# Nanobody substitutions against KaiA

The target is the circadian clock oscillator protein KaiA, from Cyanophyceae.

Target sequence: MTRADQRALLQQLKLDYRQILISYFIPDTASPEKIDKFINALFCASIPVPQIIEMHMELIDEFSTQLKLEGRSDETLLDYRLTLIDILAHLCELYRRSLPR

Starting nanobody, numbered sequentially along the chain: QVQLVESGGGLVQPGGSLRLSCVASGFTLSTSTNVVIGWFRQAPGKEREGLSRIYLIYEDSTSYSDSVKGRFTISRDNAKNTVYLQMNSLKPEDTAVYYCARGSELARKVGDFDYWGQGTQVTVSS

Predicted complex (target, then binder):
């Protein structure tokens, strides 16, 4: 995989994660299928956890800026740590299952 | 100035269909990258409830409440600057005033939507 291909993949993953975050706490809008697809994409591409965390923190910073422009509190952004924990926990379980017995 | 105008409401028999339109002015659906358009309804004596949303930068990014999932479909036509709600298999419980509204993509609750249409009445009765 070329450096350009890897950068394009990370950009697409960031867009997918943005959508997951936006919809996570809206009633009846969470998509378990979309979340599962994202986690499997991270696993299959062997994305390093530090890059996943960086992606998350970049999005939180963008959201905080947007909320400030709207005159809204950014306290709700702390809730997205639960989303990150859920994703990392499932990803960790996928890696555990892939280990030799 | 941002305006939203609903139309297409009316009287329909149970099991029937209606298509609501929400015409936007003051902004362009195809170029608005950080907003969401939602459909809501309010029956007499009840709180306004969210039914469906369309996120304008992800064309396949739509959502539905459980009460309408499978029966209602949100869509848009960029050339007409219009968002639609196709309502099928209508029930008497769907009787309400229907509103479209615009909020930022981070809108979570009804109060986070800033621009509202005037509403269109939908009545489902035999």
């Amino acid at each position: 995989m070329t450096r350009a291909d890897q950068r394009a993949l990370l950009q697409q993953l960031k867009l997918d994660y943005r959508q997951i975050l936006i919809s996570y706490f809206i009633p009846d809008t969470a998509s378990p299928e979309k979340i599962d697809k994202f986690i499997n994409a991270l696993f299959c591409a062997s994305i390093p956890v530090p890059q996943i965390i960086e992606m998350h923190m970049e999005l939180i910073d963008e959201f905080s800026t947007q909320l400030k422009l709207e005159g809204r509190s950014d306290e709700t952004l702390l809730d997205y740590r639960l989303t990150l924990i859920d994703i990392l926990a499932h990803l960790c379980e996928l890696y555990r299952r892939s280990l030799p017995r | 100035q941002v305006q939203l105008v609903e139309s297409g409401g009316g009287l329909v028999q149970p099991g029937g269909s209606l298509r609501l339109s929400c015409v936007a002015s003051g902004f362009t659906l195809s170029t608005s990258t950080n907003v969401v358009i939602g459909w809501f309804r309010q029956a007499p004596g009840k709180e306004r409830e969210g039914l469906s949303r369309i996120y304008l930068i992800y064309e396949d990014s739509t959502s539905y409440s459980d009460s309408v999932k499978g029966r209602f479909t949100i869509s848009r036509d960029n050339a007409k600057n219009t968002v639609y709600l196709q309502m099928n298999s209508l029930k008497p419980e769907d009787t309400a005033v229907y509103y479209c509204a615009r909020g930022s993509e981070l809108a979570r609750k009804v109060g986070d939507f800033d621009y509202w249409g005037q509403g269109t009445q939908v009545t489902v009765s035999s």

All structures and binding effects here are computed, not measured.

## Step 1: Y58L

What does Y58L do in the binder's CDR2 loop?

The modelled interface improves greatly, making this the running best. Tyrosine rests against target L15, whereas leucine lies among target Q19, I22, S23 and T29, and binder I57 gains a backbone hydrogen bond to target Q19. The smaller nonpolar side chain probably lets the loop settle against this helix.

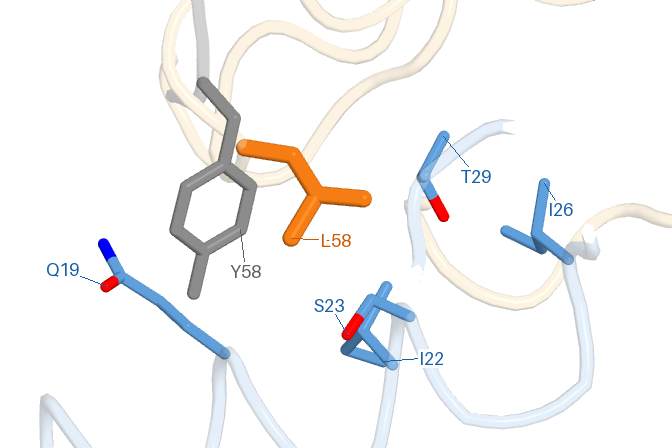
Y58L near target Q19, I22, S23 and T29, with the old side chain gray, the new one orange and target residues blue. The close-ups each come from a single predicted structure, whose polar contacts are dashed; some don't hold up in repeat predictions, and the text doesn't count them.

## Step 2: I57E

How does I57E, next door in CDR2, fare?

It is expected to be a weaker binder and is set aside. Isoleucine touches target R18 and I22 and bonds through its backbone to Q19. Glutamate only grazes R18, and the binder shifts. A nearby opposite charge does not guarantee a salt bridge.

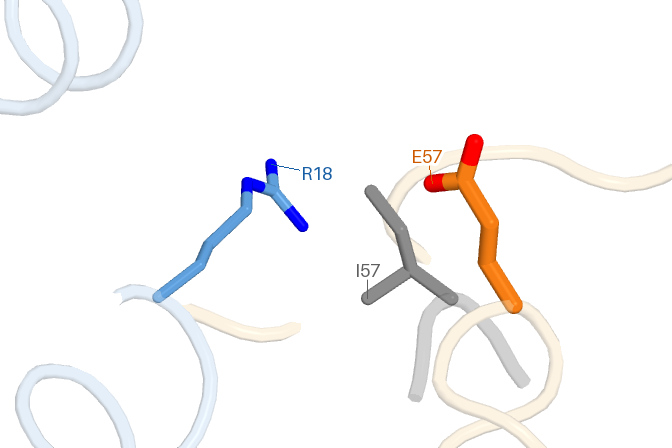
I57E beside target R18.

## Step 3: Y55W, S104L and A107E

What if Y55W in CDR2 comes with S104L and A107E in CDR3?

The variant is far less likely to bind, by the model, and is dropped. In the running best, binder Y55 meets target I26 and T29, binder S104 hydrogen-bonds to target E70, and binder A107 brushes target R72. The variant cannot be placed reliably. Added bulk or a lost hydroxyl could contribute, but no substitution is isolated.

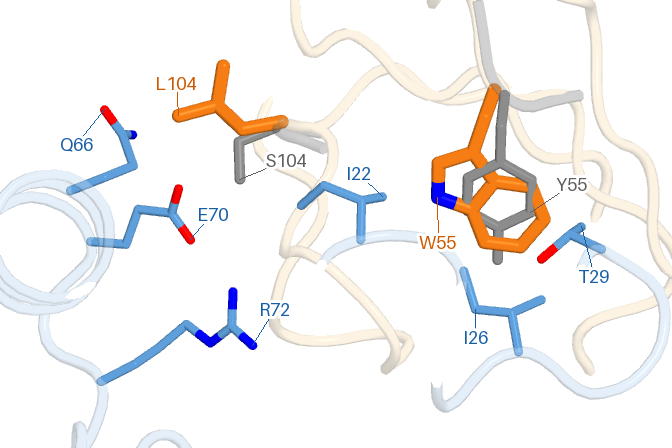
Y55W and S104L overlaid on the earlier pose, near target I26, T29, Q66 and E70.

## Step 4: L58D

What follows when L58D puts a charge in CDR2?

The modelled interface deteriorates sharply, so leucine stays. Aspartate keeps none of its contacts with target Q19, I22, S23 and T29, the binder moves, and its I57 loses the backbone bond. A short, charged group seems poorly suited to this partly nonpolar patch.

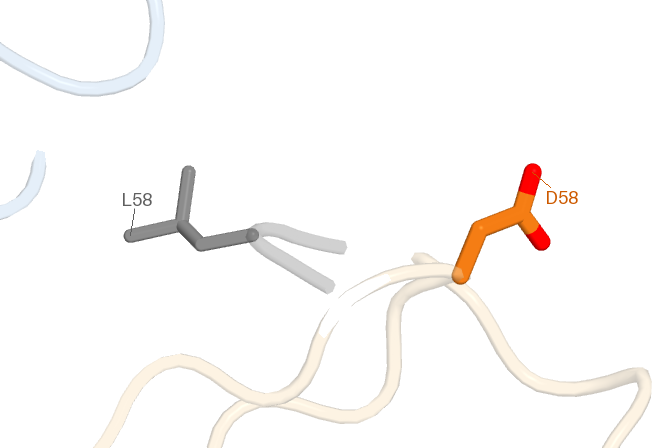
L58D, with no target residue close enough to draw.

## Step 5: I57D, L58Y and D112E

How do I57D and L58Y in CDR2 combine with D112E in CDR3?

The result is expected to be a much weaker binder and is not kept. Binder Y58 reaches target L15 and Q19 and hydrogen-bonds to D16, but binder D57 loses steady contact and the pose changes. Binder E112 preserves the salt bridge to target R72, which hints, without proof, that the cost lies in CDR2.

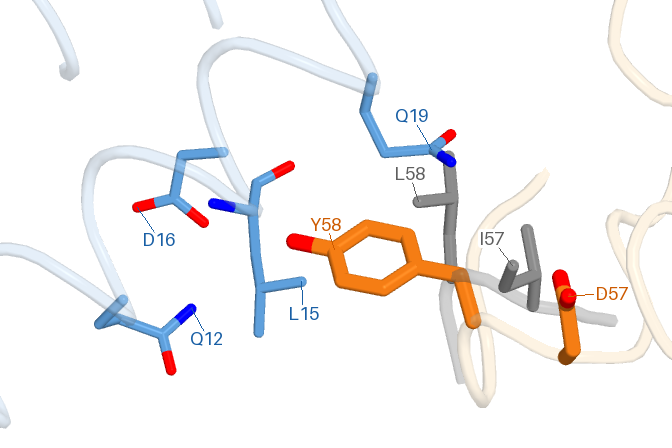
L58Y and I57D with target Q12, L15, D16 and Q19.

## Step 6: E105I

What is the effect of E105I in CDR3?

By the model, binding becomes far less likely, and glutamate is retained. Binder E105 forms a salt bridge with target R18 while leaning on I22, and the variant has no dependable pose. Isoleucine offers nonpolar surface but cannot pair with arginine, so the charge probably matters.

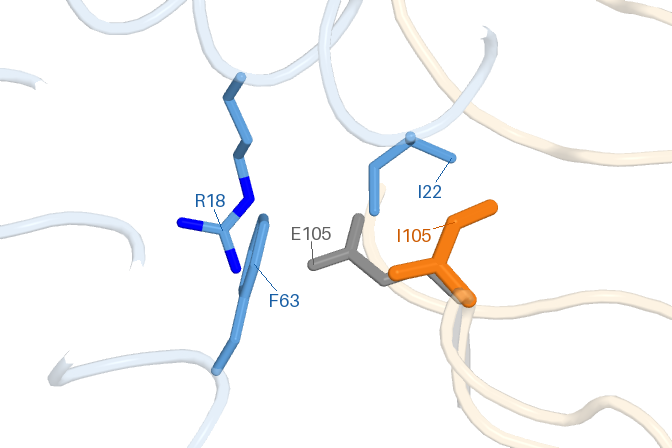
E105I overlaid on the earlier pose, near target R18, I22 and F63.

## Step 7: D114Q

What does D114Q change, late in CDR3?

The modelled interface improves, and D114Q joins Y58L in the running best. Aspartate has no stable partner on the target, while glutamine lies against target E70. Its longer reach may help, as may removing a negative charge near that glutamate.

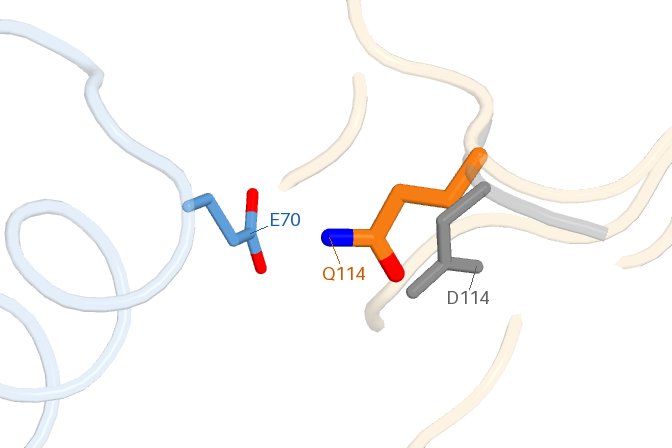
D114Q beside target E70.

## Step 8: E105V, R108A and D112E

How does CDR3 respond to E105V, R108A and D112E together?

A much weaker binder is expected, so the running best stands. There, binder E105 and D112 pair with target R18 and R72 respectively, and binder R108 hydrogen-bonds to target Y80 and the I22 backbone. Valine and alanine cannot make such polar links, which may be why no convincing complex emerges.

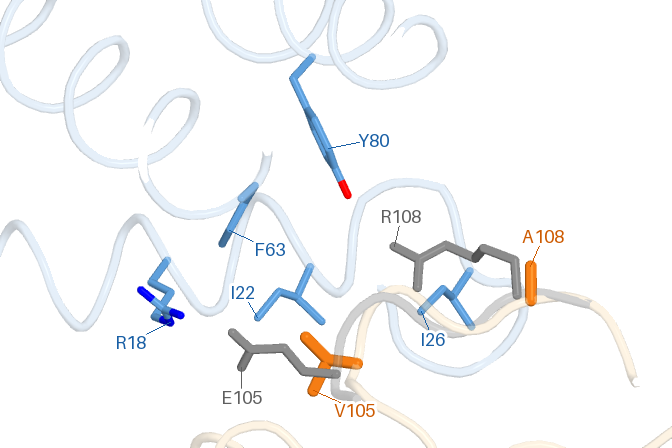
E105V and R108A overlaid on the earlier pose, near target R18, I22, I26 and Y80.

## Step 9: Y55Q, L58I and T62Y

What comes of Y55Q, L58I and T62Y, all in CDR2?

The modelled interface deteriorates greatly, and none is carried forward. Binder Q55 only skims target I22 and I26, binder I58 loses leucine's contacts, and binder Y62 hardly reaches target T29. The backbone bond from binder I57 also goes. Shape may matter as well as hydrophobicity, though these effects cannot be separated.

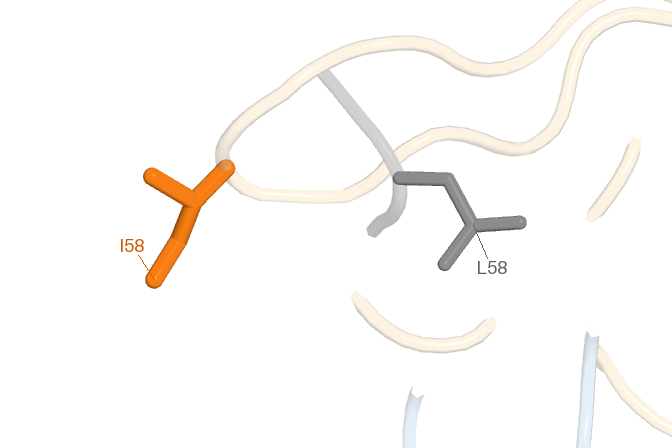
L58I, with no target residue near enough to show.

## Step 10: I57E

How does I57E behave now that the binder carries Q114?

It is far less likely to bind, by the model, and is discarded. Glutamate makes only glancing contact with target R18 and Q19, the backbone bond disappears, and binder L58 leaves target S23 and T29. The substitution appears to unsettle its neighbour too.

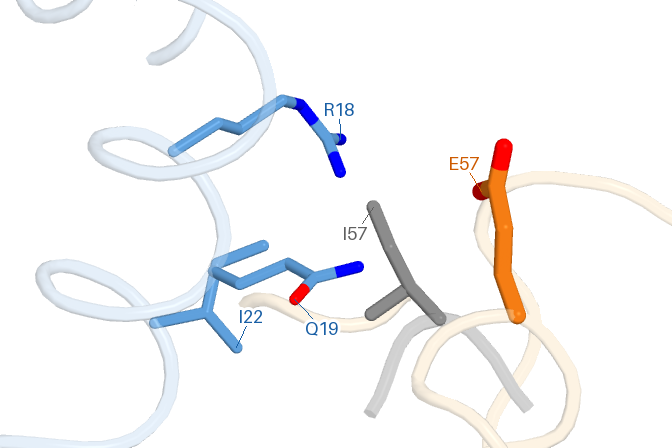
I57E with target R18, Q19 and I22.

## Step 11: S104H

What happens when S104H brings a ring into CDR3?

The variant is expected to be a weaker binder, so serine remains. Histidine still touches target Q66 but loses the hydrogen bond to E70, and binder L106 parts from target Q66. A small hydroxyl seems to fit this polar spot better.

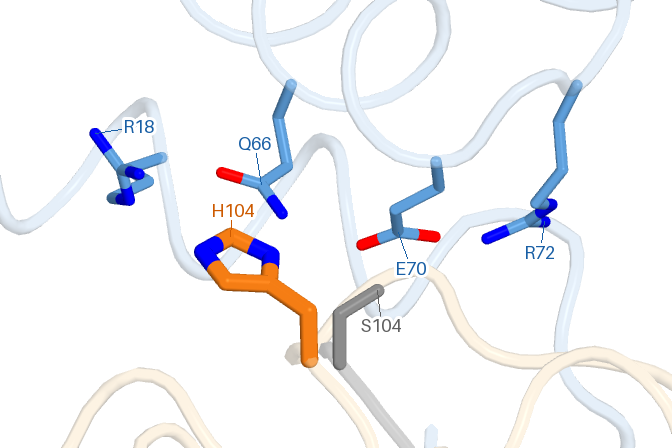
S104H among target R18, Q66, E70 and R72.

## Step 12: Y55I, S104H and R108Y

Where do Y55I in CDR2 and S104H and R108Y in CDR3 lead?

The modelled interface deteriorates severely, leaving the running best unchanged. The original residues contact target I26 and T29 and hydrogen-bond to E70, Y80 and the I22 backbone, whereas the variant finds no trustworthy placement. S104H is unfavourable alone, but the share of the other substitutions is unknown.

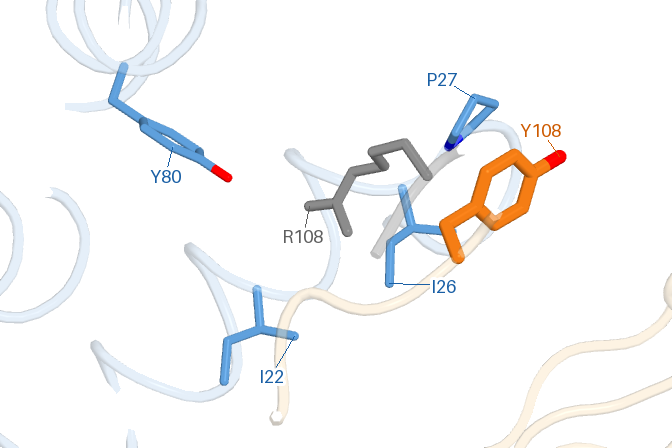
R108Y near target I22, I26, P27 and Y80.

## Step 13: I57D, L58Y and S61L

What do I57D, L58Y and S61L do together in CDR2?

This variant is expected to be a stronger binder and becomes the running best. Binder D57 loses the backbone bond, but Y58 rests on target Q19 and I22, and binder L61 meets target Q19 where serine met T29. Elsewhere, binder N34 hydrogen-bonds to target Q66, binder R53 reaches target I26, and binder Y55 moves to target I22.

I57D and L58Y also appear in step 5, with the opposite outcome. Leucine at 61 may support a different loop arrangement, but the two binders also differ at 112 and 114, so it cannot take sole credit.

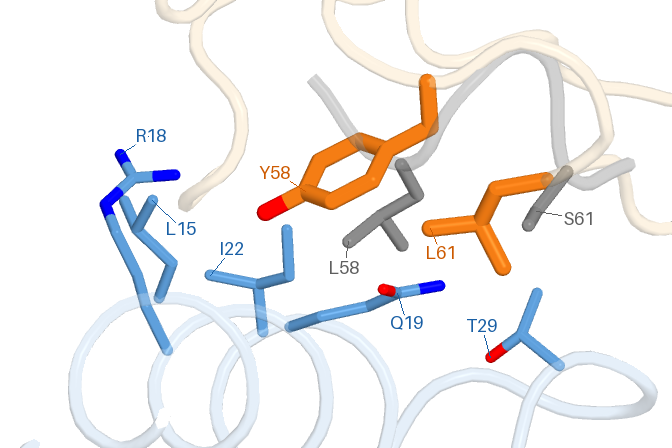
L58Y and S61L with target L15, R18, Q19, I22 and T29.

## Step 14: Y58Q, E105Y and L106F

How does Y58Q in CDR2 fare alongside E105Y and L106F in CDR3?

The model makes binding far less likely and gives no reliable pose, so all are dropped. The binder loses its ring against target Q19 and I22 and its charge opposite R18. Phenylalanine may also crowd the site where binder L106 nestles among target F63, Q66 and L67.

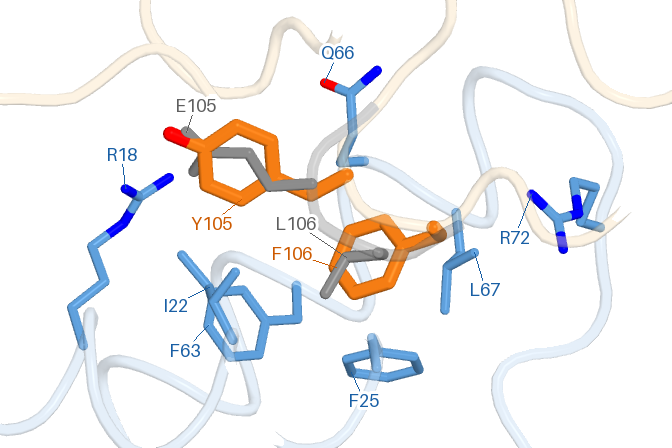
L106F and E105Y near target R18, I22, F63, Q66 and L67.

## Step 15: Y58R

What does a positive charge in CDR2, through Y58R, bring?

The modelled interface deteriorates, and tyrosine is kept. Arginine still touches target I22 but leaves Q19 and comes close to R18. Repulsion between the arginines plausibly outweighs the binder's new contacts with target T29 and the P27 backbone.

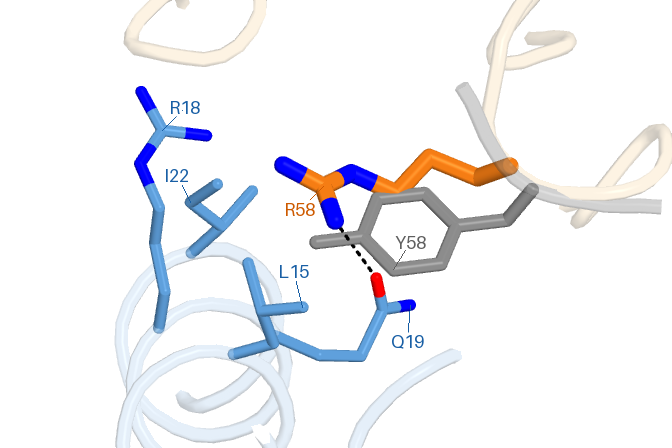
Y58R with target L15, R18, Q19 and I22.

## Step 16: E105M, L106T and R108Y

What results from E105M, L106T and R108Y in CDR3?

The variant is expected to be a much weaker binder and is not adopted. It has no credible bound position. The substitutions remove the charges that pair with target R18 and D79 and shrink the side chain facing target F63 and L67, and any of these losses could contribute.

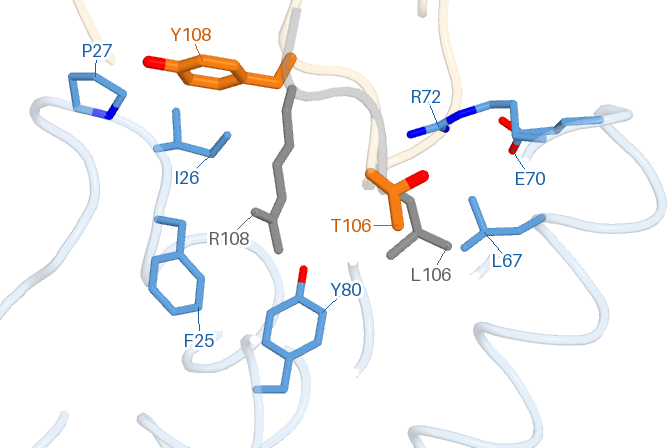
R108Y and L106T overlaid on the earlier pose, near target F25, I26, L67 and R72.

## The overall best design

The design from step 13 is the overall best, with a confidently modelled interface, and is expected to be a much stronger binder than the start. It carries I57D, S61L and D114Q, with position 58 back at tyrosine.

Final sequence: QVQLVESGGGLVQPGGSLRLSCVASGFTLSTSTNVVIGWFRQAPGKEREGLSRIYLDYEDLTSYSDSVKGRFTISRDNAKNTVYLQMNSLKPEDTAVYYCARGSELARKVGDFQYWGQGTQVTVSS

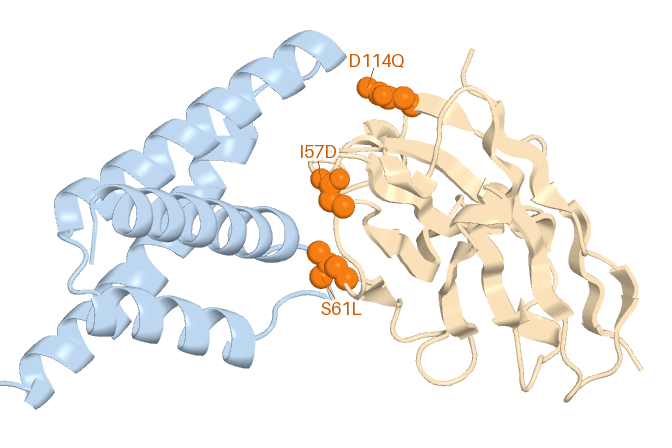
The final complex, with the target pale blue, the binder pale orange and side chains that differ from the start as orange spheres.

## What does KaiA want from a binder?

The predictions favor a CDR3 with complementary charges around a nonpolar anchor. Binder E105, R108 and D112 pair with target R18, D79 and R72 respectively, while binder L106 sits against target F63 and L67. Of these, only E105 is tested alone. Near target E70, the model prefers a small hydrogen-bonding serine at binder position 104 and neutral glutamine over aspartate at 114.

In CDR2, the predictions favor nonpolar or aromatic side chains against target Q19 and I22, supplied by binder Y55, Y58 and L61. Whether leucine or tyrosine suits binder position 58, and whether 57 tolerates an acid, appears to depend on the rest of the sequence. The predictions argue against aspartate or arginine at 58, glutamate at 57, bulk at 104 and removing the negative charge at 105.